User: Which surface does this minibinder cover on its target, a bacterial RelE/ParE family toxin from a type II toxin-antitoxin system?

Target: MSLAFKSGWKLFIKRRAAEDLNSLPKSVQKRIIEKMRFFISQDDPVKFAKKLKRPKRGQYRFRIGDHRVIFDVGQGKEIIILKIAKRDEIYR

Starting binder: MSEIFRQYYYNLSFLAMLAESFDEARRLIRQAKAANPGDPEMQRAADMVLREVDRAEEEARRQQ

The predicted pose of the binder on its target:
């Protein structure tokens, strides 16, 4: 599913990541949504991310408080959200 | 029920939450619907999310 924001970036969330988000307290969900809205509105959202040391779980992460949003970058300005977890739960 | 329906529903719901306005949310959902005319699970999921956006907008107006 390829939906483009006004920045020209496309955002897709995998089922696992959507379930992760829904399991969080509402205030945390809101904070994550607000930060993601900011990132996706940028010309290059990846500049706000850190590259992961073990890319088998994903290429990049956004840091949002104690949580990390793990994602891959596809061709054509595409962000694919794979997982959302607390930083100490990422290594599981 | 359907895994495909659930995946579409979660994606569309997430995109609607990221939208900066109710109009933008509807635009994004209608775009997904139009891009997948032969996919009944996408049609169903998009219609459900559009109803949720409408309800959320009505709720927001009543709280003002």
């Amino acid at each position: 599913m390829s939906l483009a924001f006004k920045s020209g970036w496309k955002l897709f969330i995998k089922r696992r990541a959507a379930e992760d988000l829904n399991s969080l307290p509402k205030s945390v969900q809101k904070r994550i949504i607000e930060k993601m809205r900011f990132f996706i509105s940028q010309d290059d959202p990846v500049k706000f991310a850190k590259k992961l040391k073990r890319p088998k779980r994903g290429q990049y992460r956004f840091r949002i408080g104690d949580h990390r949003v793990i994602f891959d970058v596809g061709q054509g300005k595409e962000i694919i959200i794979l997982k959302i977890a607390k930083r100490d739960e990422i290594y599981r | 029920m359907s895994e495909i329906f659930r995946q579409y529903y979660y994606n569309l719901s997430f995109l609607a939450m990221l939208a900066e306005s109710f109009d933008e949310a509807r635009r994004l959902i209608r775009q997904a619907k139009a891009a997948n005319p032969g996919d009944p699970e996408m049609q169903r999921a998009a219609d459900m999310v559009l109803r949720e956006v409408d309800r959320a907008e009505e709720e927001a107006r009543r709280q003002q």

Reply: It covers a largely hydrophobic patch of strands, helices and loops, flanked by the target's Arg15 and Arg37. The binder's first helix lays Phe14, Leu15 and Leu18 into this patch, while its other helices reach the target's Met1 and Leu3. All structures and effects on binding described here are computed, not measured.

User: Compare the Gln31→Phe/Ala32→Phe variant with the starting binder: which binds more tightly?

Reply: The starting binder is predicted to, so it remains the parent sequence, the one each new variant is built on. In its second helix, Gln31 rests against target Leu3 and Ala32 against target Met1. The variant has no reliable placement on the target. The rings may be too bulky, though neither can be blamed individually.

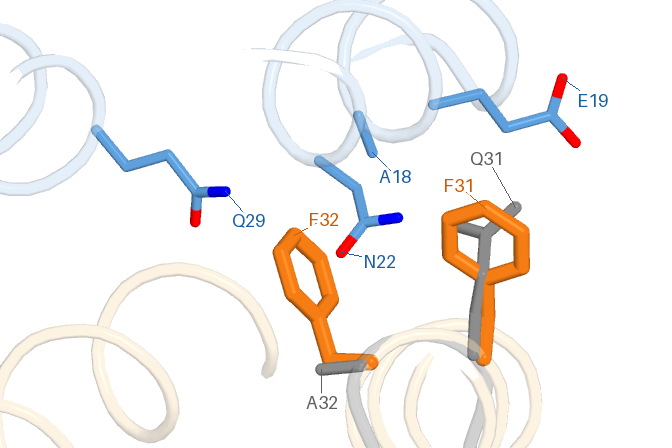
Gln31→Phe/Ala32→Phe, with the old binder overlaid on the new pose, old side chains in gray, new ones in orange, and target Ala18, Glu19, Asn22 and Gln29 in blue. These views use one predicted model apiece and draw its polar contacts as dashes; a bond that most other predictions lack is treated as absent in the text.

User: Is Ala34→Ser a neutral change as far as binding goes?

Reply: Yes, it is predicted to be neutral, and the parent sequence stays. Neither side chain at this second-helix position makes lasting contact with the target, so the added hydroxyl probably has little to influence.

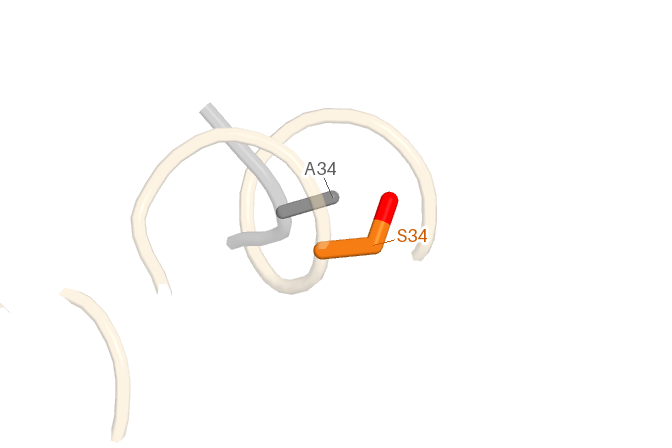
Ala34→Ser, with no target residue near enough to draw.

User: Determine whether binding rises after Gln7→Asn.

Reply: No, predicted binding stays flat, so glutamine is kept. From the binder's first helix, Gln7 lies against target Arg15 and hydrogen-bonds to the target backbone at Ile13 and Arg15. The shorter asparagine only grazes Arg15, which suggests that those hydrogen bonds add little.

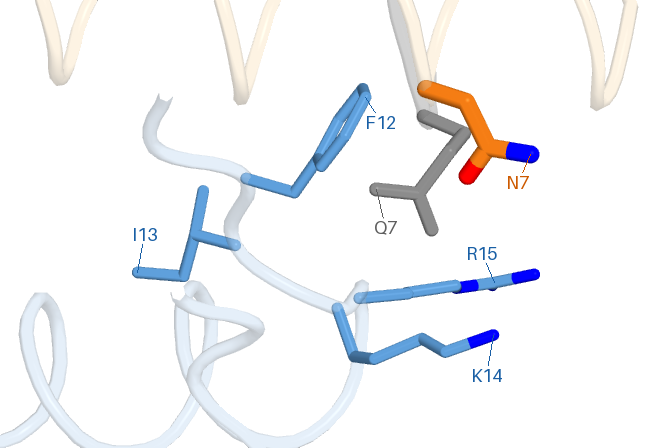
Gln7→Asn beside target Phe12, Ile13, Lys14 and Arg15.

User: Which binds more tightly, the Met42→Gln variant or the parent sequence?

Reply: The parent sequence does, in the prediction. Met42, in the binder's third helix, touches target Met1, and with glutamine the binding arrangement becomes uncertain. A polar amide may be a poor substitute in this greasy contact.

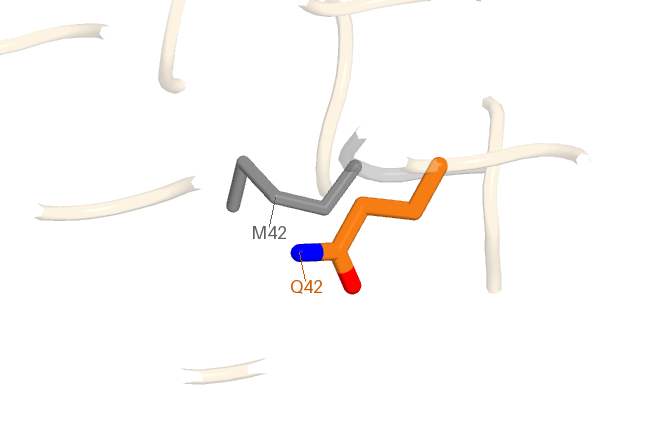
Met42→Gln, with the old binder overlaid on the new pose and no target residue close enough to show.

User: Is Gln7→Glu/Ala32→Val neutral for binding?

Reply: No, it is predicted to be beneficial, and this variant becomes the parent sequence. Binder Glu7 gives up glutamine's contacts and forms no steady ones, while Val32 reaches target Leu3 as well as Met1. Valine may fill that space better, and a negative charge may suit the nearby target Lys14 and Arg15, but the contributions cannot be separated.

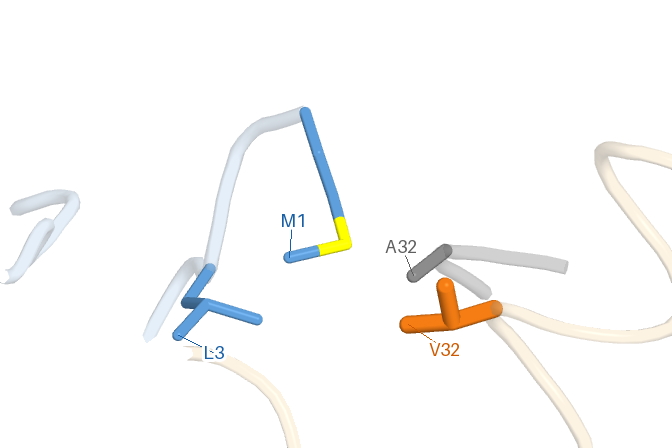
Ala32→Val with target Met1 and Leu3.

User: Does binding rise after Asn11→Thr/Met42→Phe?

Reply: No, predicted binding falls sharply. In the parent sequence both residues touch target Met1, and Asn11, on the first helix, also hydrogen-bonds to the backbone of target Ile13. The variant cannot be placed with confidence, and either replacement could be responsible.

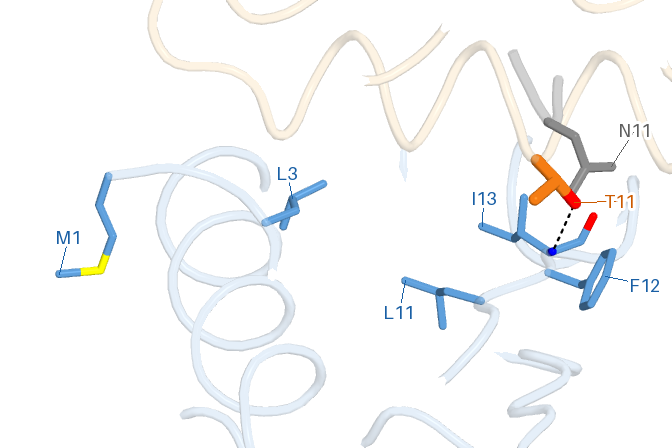
Asn11→Thr among target Met1, Leu3, Leu11, Phe12 and Ile13.

User: Compare Glu20→Leu with the parent sequence: which holds the target more tightly?

Reply: The parent sequence is expected to. Either residue in this binder loop lies against target Arg37, but the variant loses the backbone hydrogen bond from binder Met17 to Arg37, and binder Leu18 no longer meets target Met36. An acidic side chain may help position the arginine and settle this end of the interface.

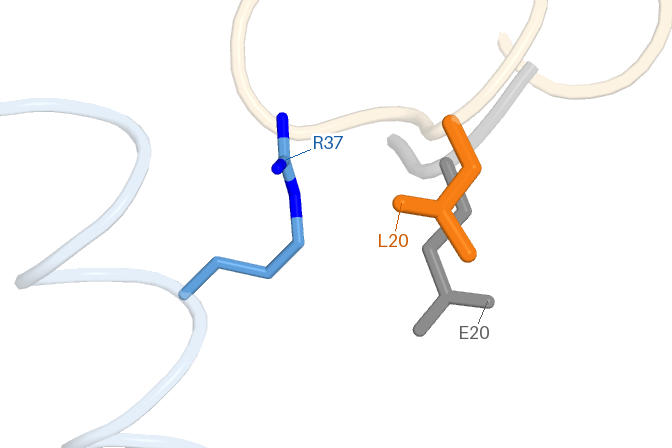
Glu20→Leu beside target Arg37.

User: Is Met17→Trp a neutral replacement?

Reply: No, it is predicted to be highly detrimental. Met17, on the binder's first helix, fits against target Leu21 and Ile33 while its backbone bonds to target Arg37. With tryptophan no dependable complex emerges, perhaps because the rigid indole cannot fit where a flexible chain does.

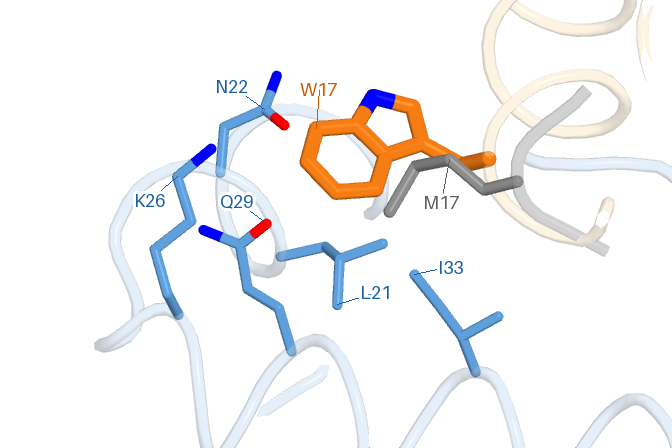
Met17→Trp with target Leu21, Asn22, Lys26, Gln29 and Ile33.

User: Determine whether binding rises after Asn11→Thr alone.

Reply: No, computed binding falls steeply. Asparagine touches target Met1 and bonds to the backbone of target Ile13, whereas threonine leaves the binder's position in doubt. This replacement is therefore damaging even without Met42→Phe, possibly because a short, beta-branched side chain suits both the helix and the hydrogen bond less well.

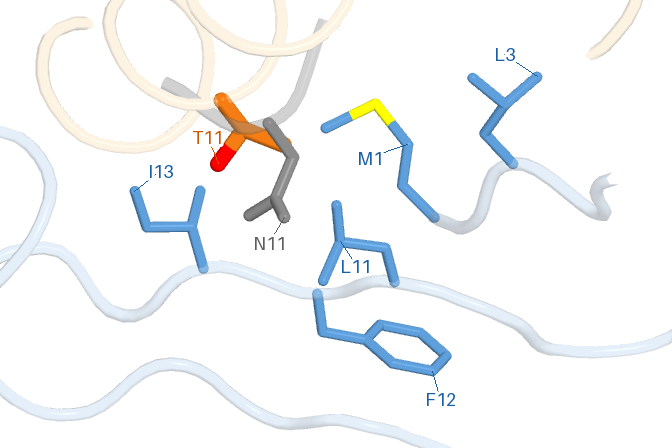
Asn11→Thr near target Met1, Leu3, Leu11, Phe12 and Ile13.

User: Between Ala19→Thr and the parent sequence, which binds more tightly?

Reply: The prediction favors the parent sequence. Ala19, in the loop after the binder's first helix, only brushes target Arg37, while Thr19 makes a backbone hydrogen bond to it. That apparent gain does not explain the decline.

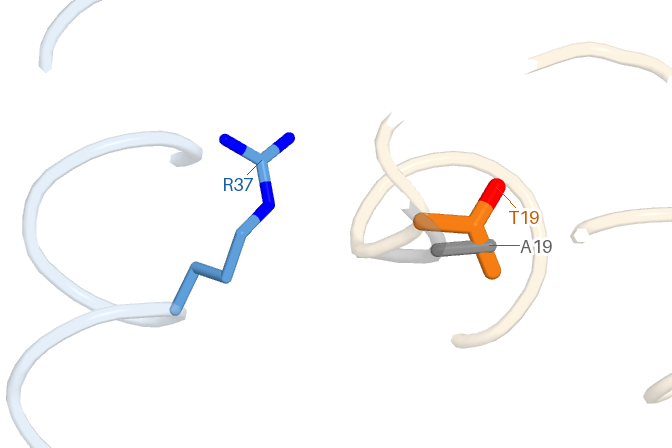
Ala19→Thr next to target Arg37.

User: Is Asn11→Trp neutral as far as binding goes?

Reply: No, it is modelled as very harmful. Asparagine's contacts with target Met1 and Ile13 give way to an unresolved binding mode. Tryptophan is probably too large for a position so close to the target's backbone.

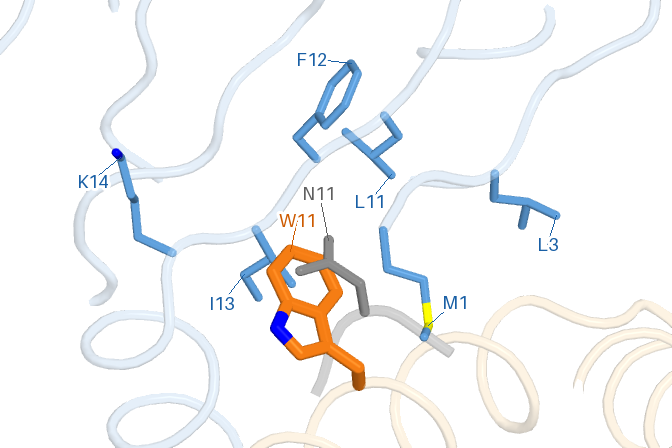
Asn11→Trp with target Met1, Leu3, Leu11, Phe12, Ile13 and Lys14.

User: Does binding rise after Phe5→Gly in the binder?

Reply: Yes, predicted binding rises, and Gly5 joins the parent sequence. Neither residue at this first-helix position has a steady partner on the target, so the contacts offer no explanation. Glycine usually destabilizes helices, which makes this a poor basis for a general rule.

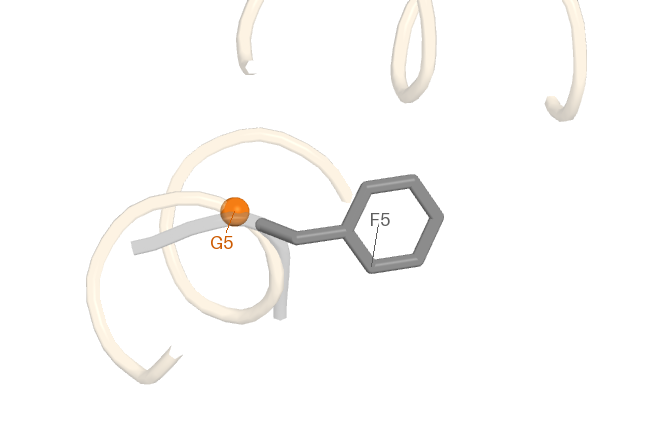
Phe5→Gly, with no target residue within drawing range.

User: Compare the Asn11→Leu variant with the parent sequence: which binds more tightly?

Reply: The parent sequence, by a wide predicted margin. Its Asn11 touches target Met1 and Phe12 and bonds to the backbone of target Ile13, while the variant finds no convincing placement. Leucine is similar in size but its side chain cannot hydrogen-bond, suggesting that polarity matters here as well as shape.

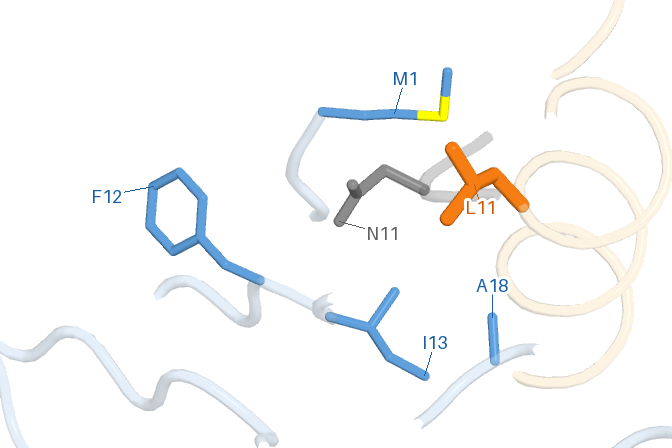
Asn11→Leu with target Met1, Phe12, Ile13 and Ala18.

User: Is Leu18→Phe a neutral change?

Reply: No, it is predicted to be strongly detrimental. Leu18, at the end of the binder's first helix, nestles among target Leu11, Ile33 and Met36, with its backbone bonded to target Arg37. Phenylalanine leaves the complex poorly defined. It is also hydrophobic, so the likely problem is its larger, flatter shape.

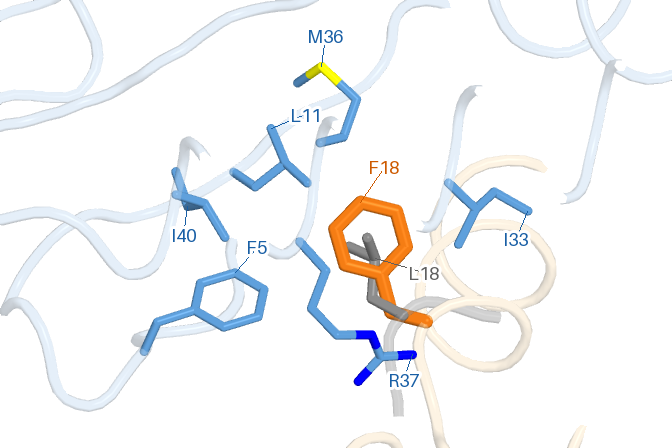
Leu18→Phe among target Phe5, Leu11, Ile33, Met36, Arg37 and Ile40.

User: Determine whether binding rises after Glu7→Lys.

Reply: No, it is expected to fall a long way. Binder Glu7 only skims target Met1 and Lys14, yet with lysine there is no trustworthy pose. Since glutamine, asparagine and glutamate are all accommodated, repulsion from target Lys14 and Arg15 is a plausible cause.

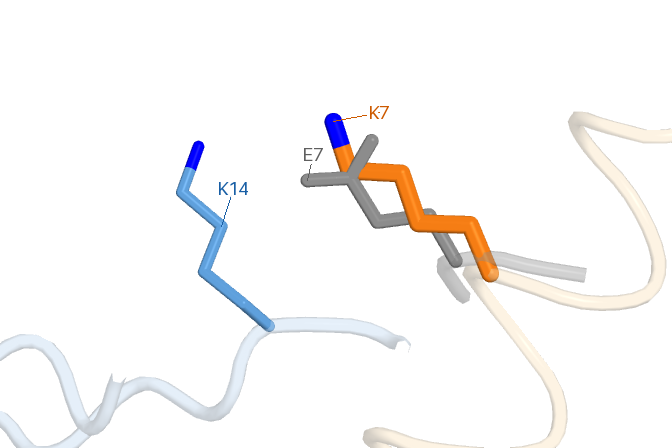
Glu7→Lys beside target Lys14.

User: Which binds more tightly, the Leu15→His variant or the parent sequence?

Reply: The variant is predicted to, and it becomes the parent sequence. On the binder's first helix, Leu15 touches target Leu3. Histidine keeps that contact, reaches target Phe5 and hydrogen-bonds to the backbone of target Leu11, although binder Leu18 loses its contact with Leu11. A ring that both packs and satisfies a backbone polar group seems to outweigh that loss.

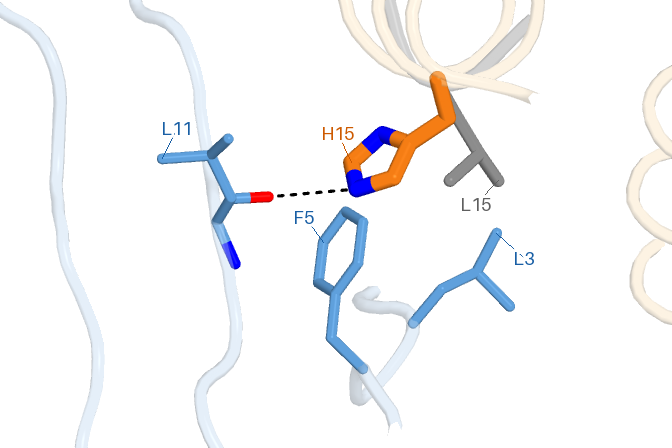
Leu15→His with target Leu3, Phe5 and Leu11.

User: Is Glu20→Asp neutral for binding?

Reply: Yes, the two look equivalent in the prediction, and glutamate stays. Binder Glu20 rests against target Arg37, which the shorter aspartate scarcely reaches. Given that leucine keeps the contact and fares worse, charge appears to matter more here than packing.

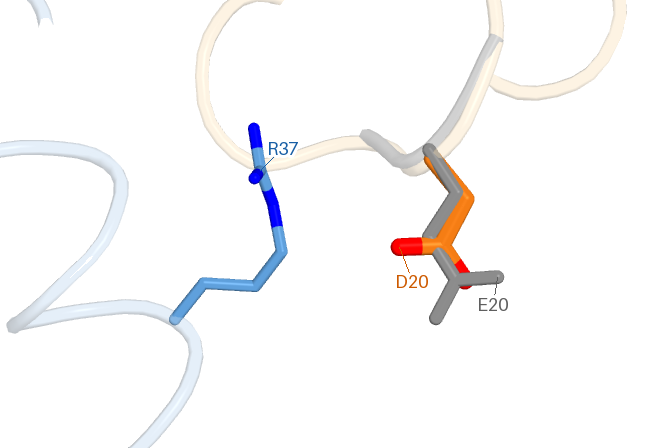
Glu20→Asp near target Arg37.

User: Does binding rise after Asn11→Thr in the present parent sequence?

Reply: No, predicted binding falls, though less severely than before, and asparagine stays. Threonine now keeps the contacts with target Met1 and Phe12 and the bond to the target's Ile13 backbone, and binder Glu7 gains a salt bridge to target Lys14. These contacts do not account for the drop. The parent sequence now carries Gly5 and His15, which may help it tolerate a poorer fit.

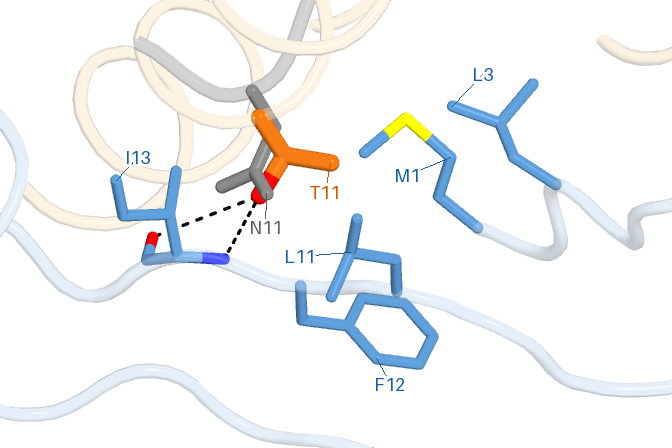
Asn11→Thr alongside target Met1, Leu3, Leu11, Phe12 and Ile13.

User: Which design is best overall, and what does this target want from a binder?

Reply: The best carries Phe5→Gly/Gln7→Glu/Leu15→His/Ala32→Val. It is predicted to bind far better than the starting binder, with a confidently modelled interface.

Its sequence is: MSEIGREYYYNLSFHAMLAESFDEARRLIRQVKAANPGDPEMQRAADMVLREVDRAEEEARRQQ

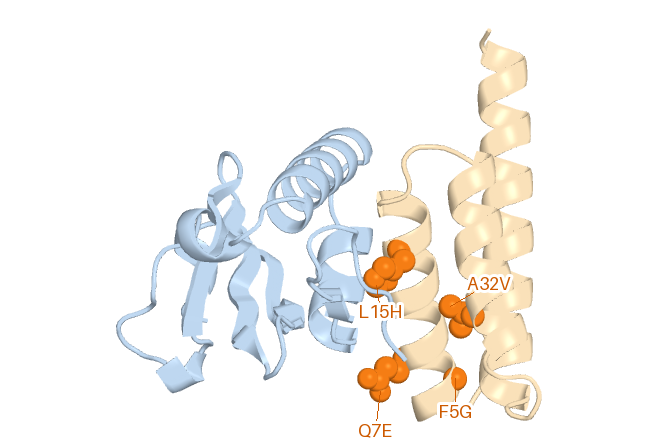
The whole final complex, with the target in pale blue, the binder in pale orange and the side chains that differ from the start as orange spheres.

The predictions favor a helix that combines hydrophobic packing with hydrogen bonds to the target's strand backbone. Binder Asn11 bonds to target Ile13 and is preferred over threonine, leucine and tryptophan, while binder His15 bonds to target Leu11. Binder Phe14 sits among target Leu11, Ile13, Leu21, Ile33 and Ile81, and binder Tyr10 lies against target Arg15 and Ala18, though no variant tests either position.

Around target Ile33, the predictions favor the binder's aliphatic Met17 and Leu18, whose backbones also hold target Arg37, with an acidic residue nearby at binder position 20. Over target Met1 and Leu3, the best design places moderate hydrophobic side chains: Leu12, Leu28, Val32 and Met42.

In the binder, the predictions argue against larger aromatic rings at 17 or 18, paired phenylalanines at 31 and 32, threonine at 19, leucine at 20, glutamine at 42, and lysine at 7, near the target's basic Lys14 and Arg15.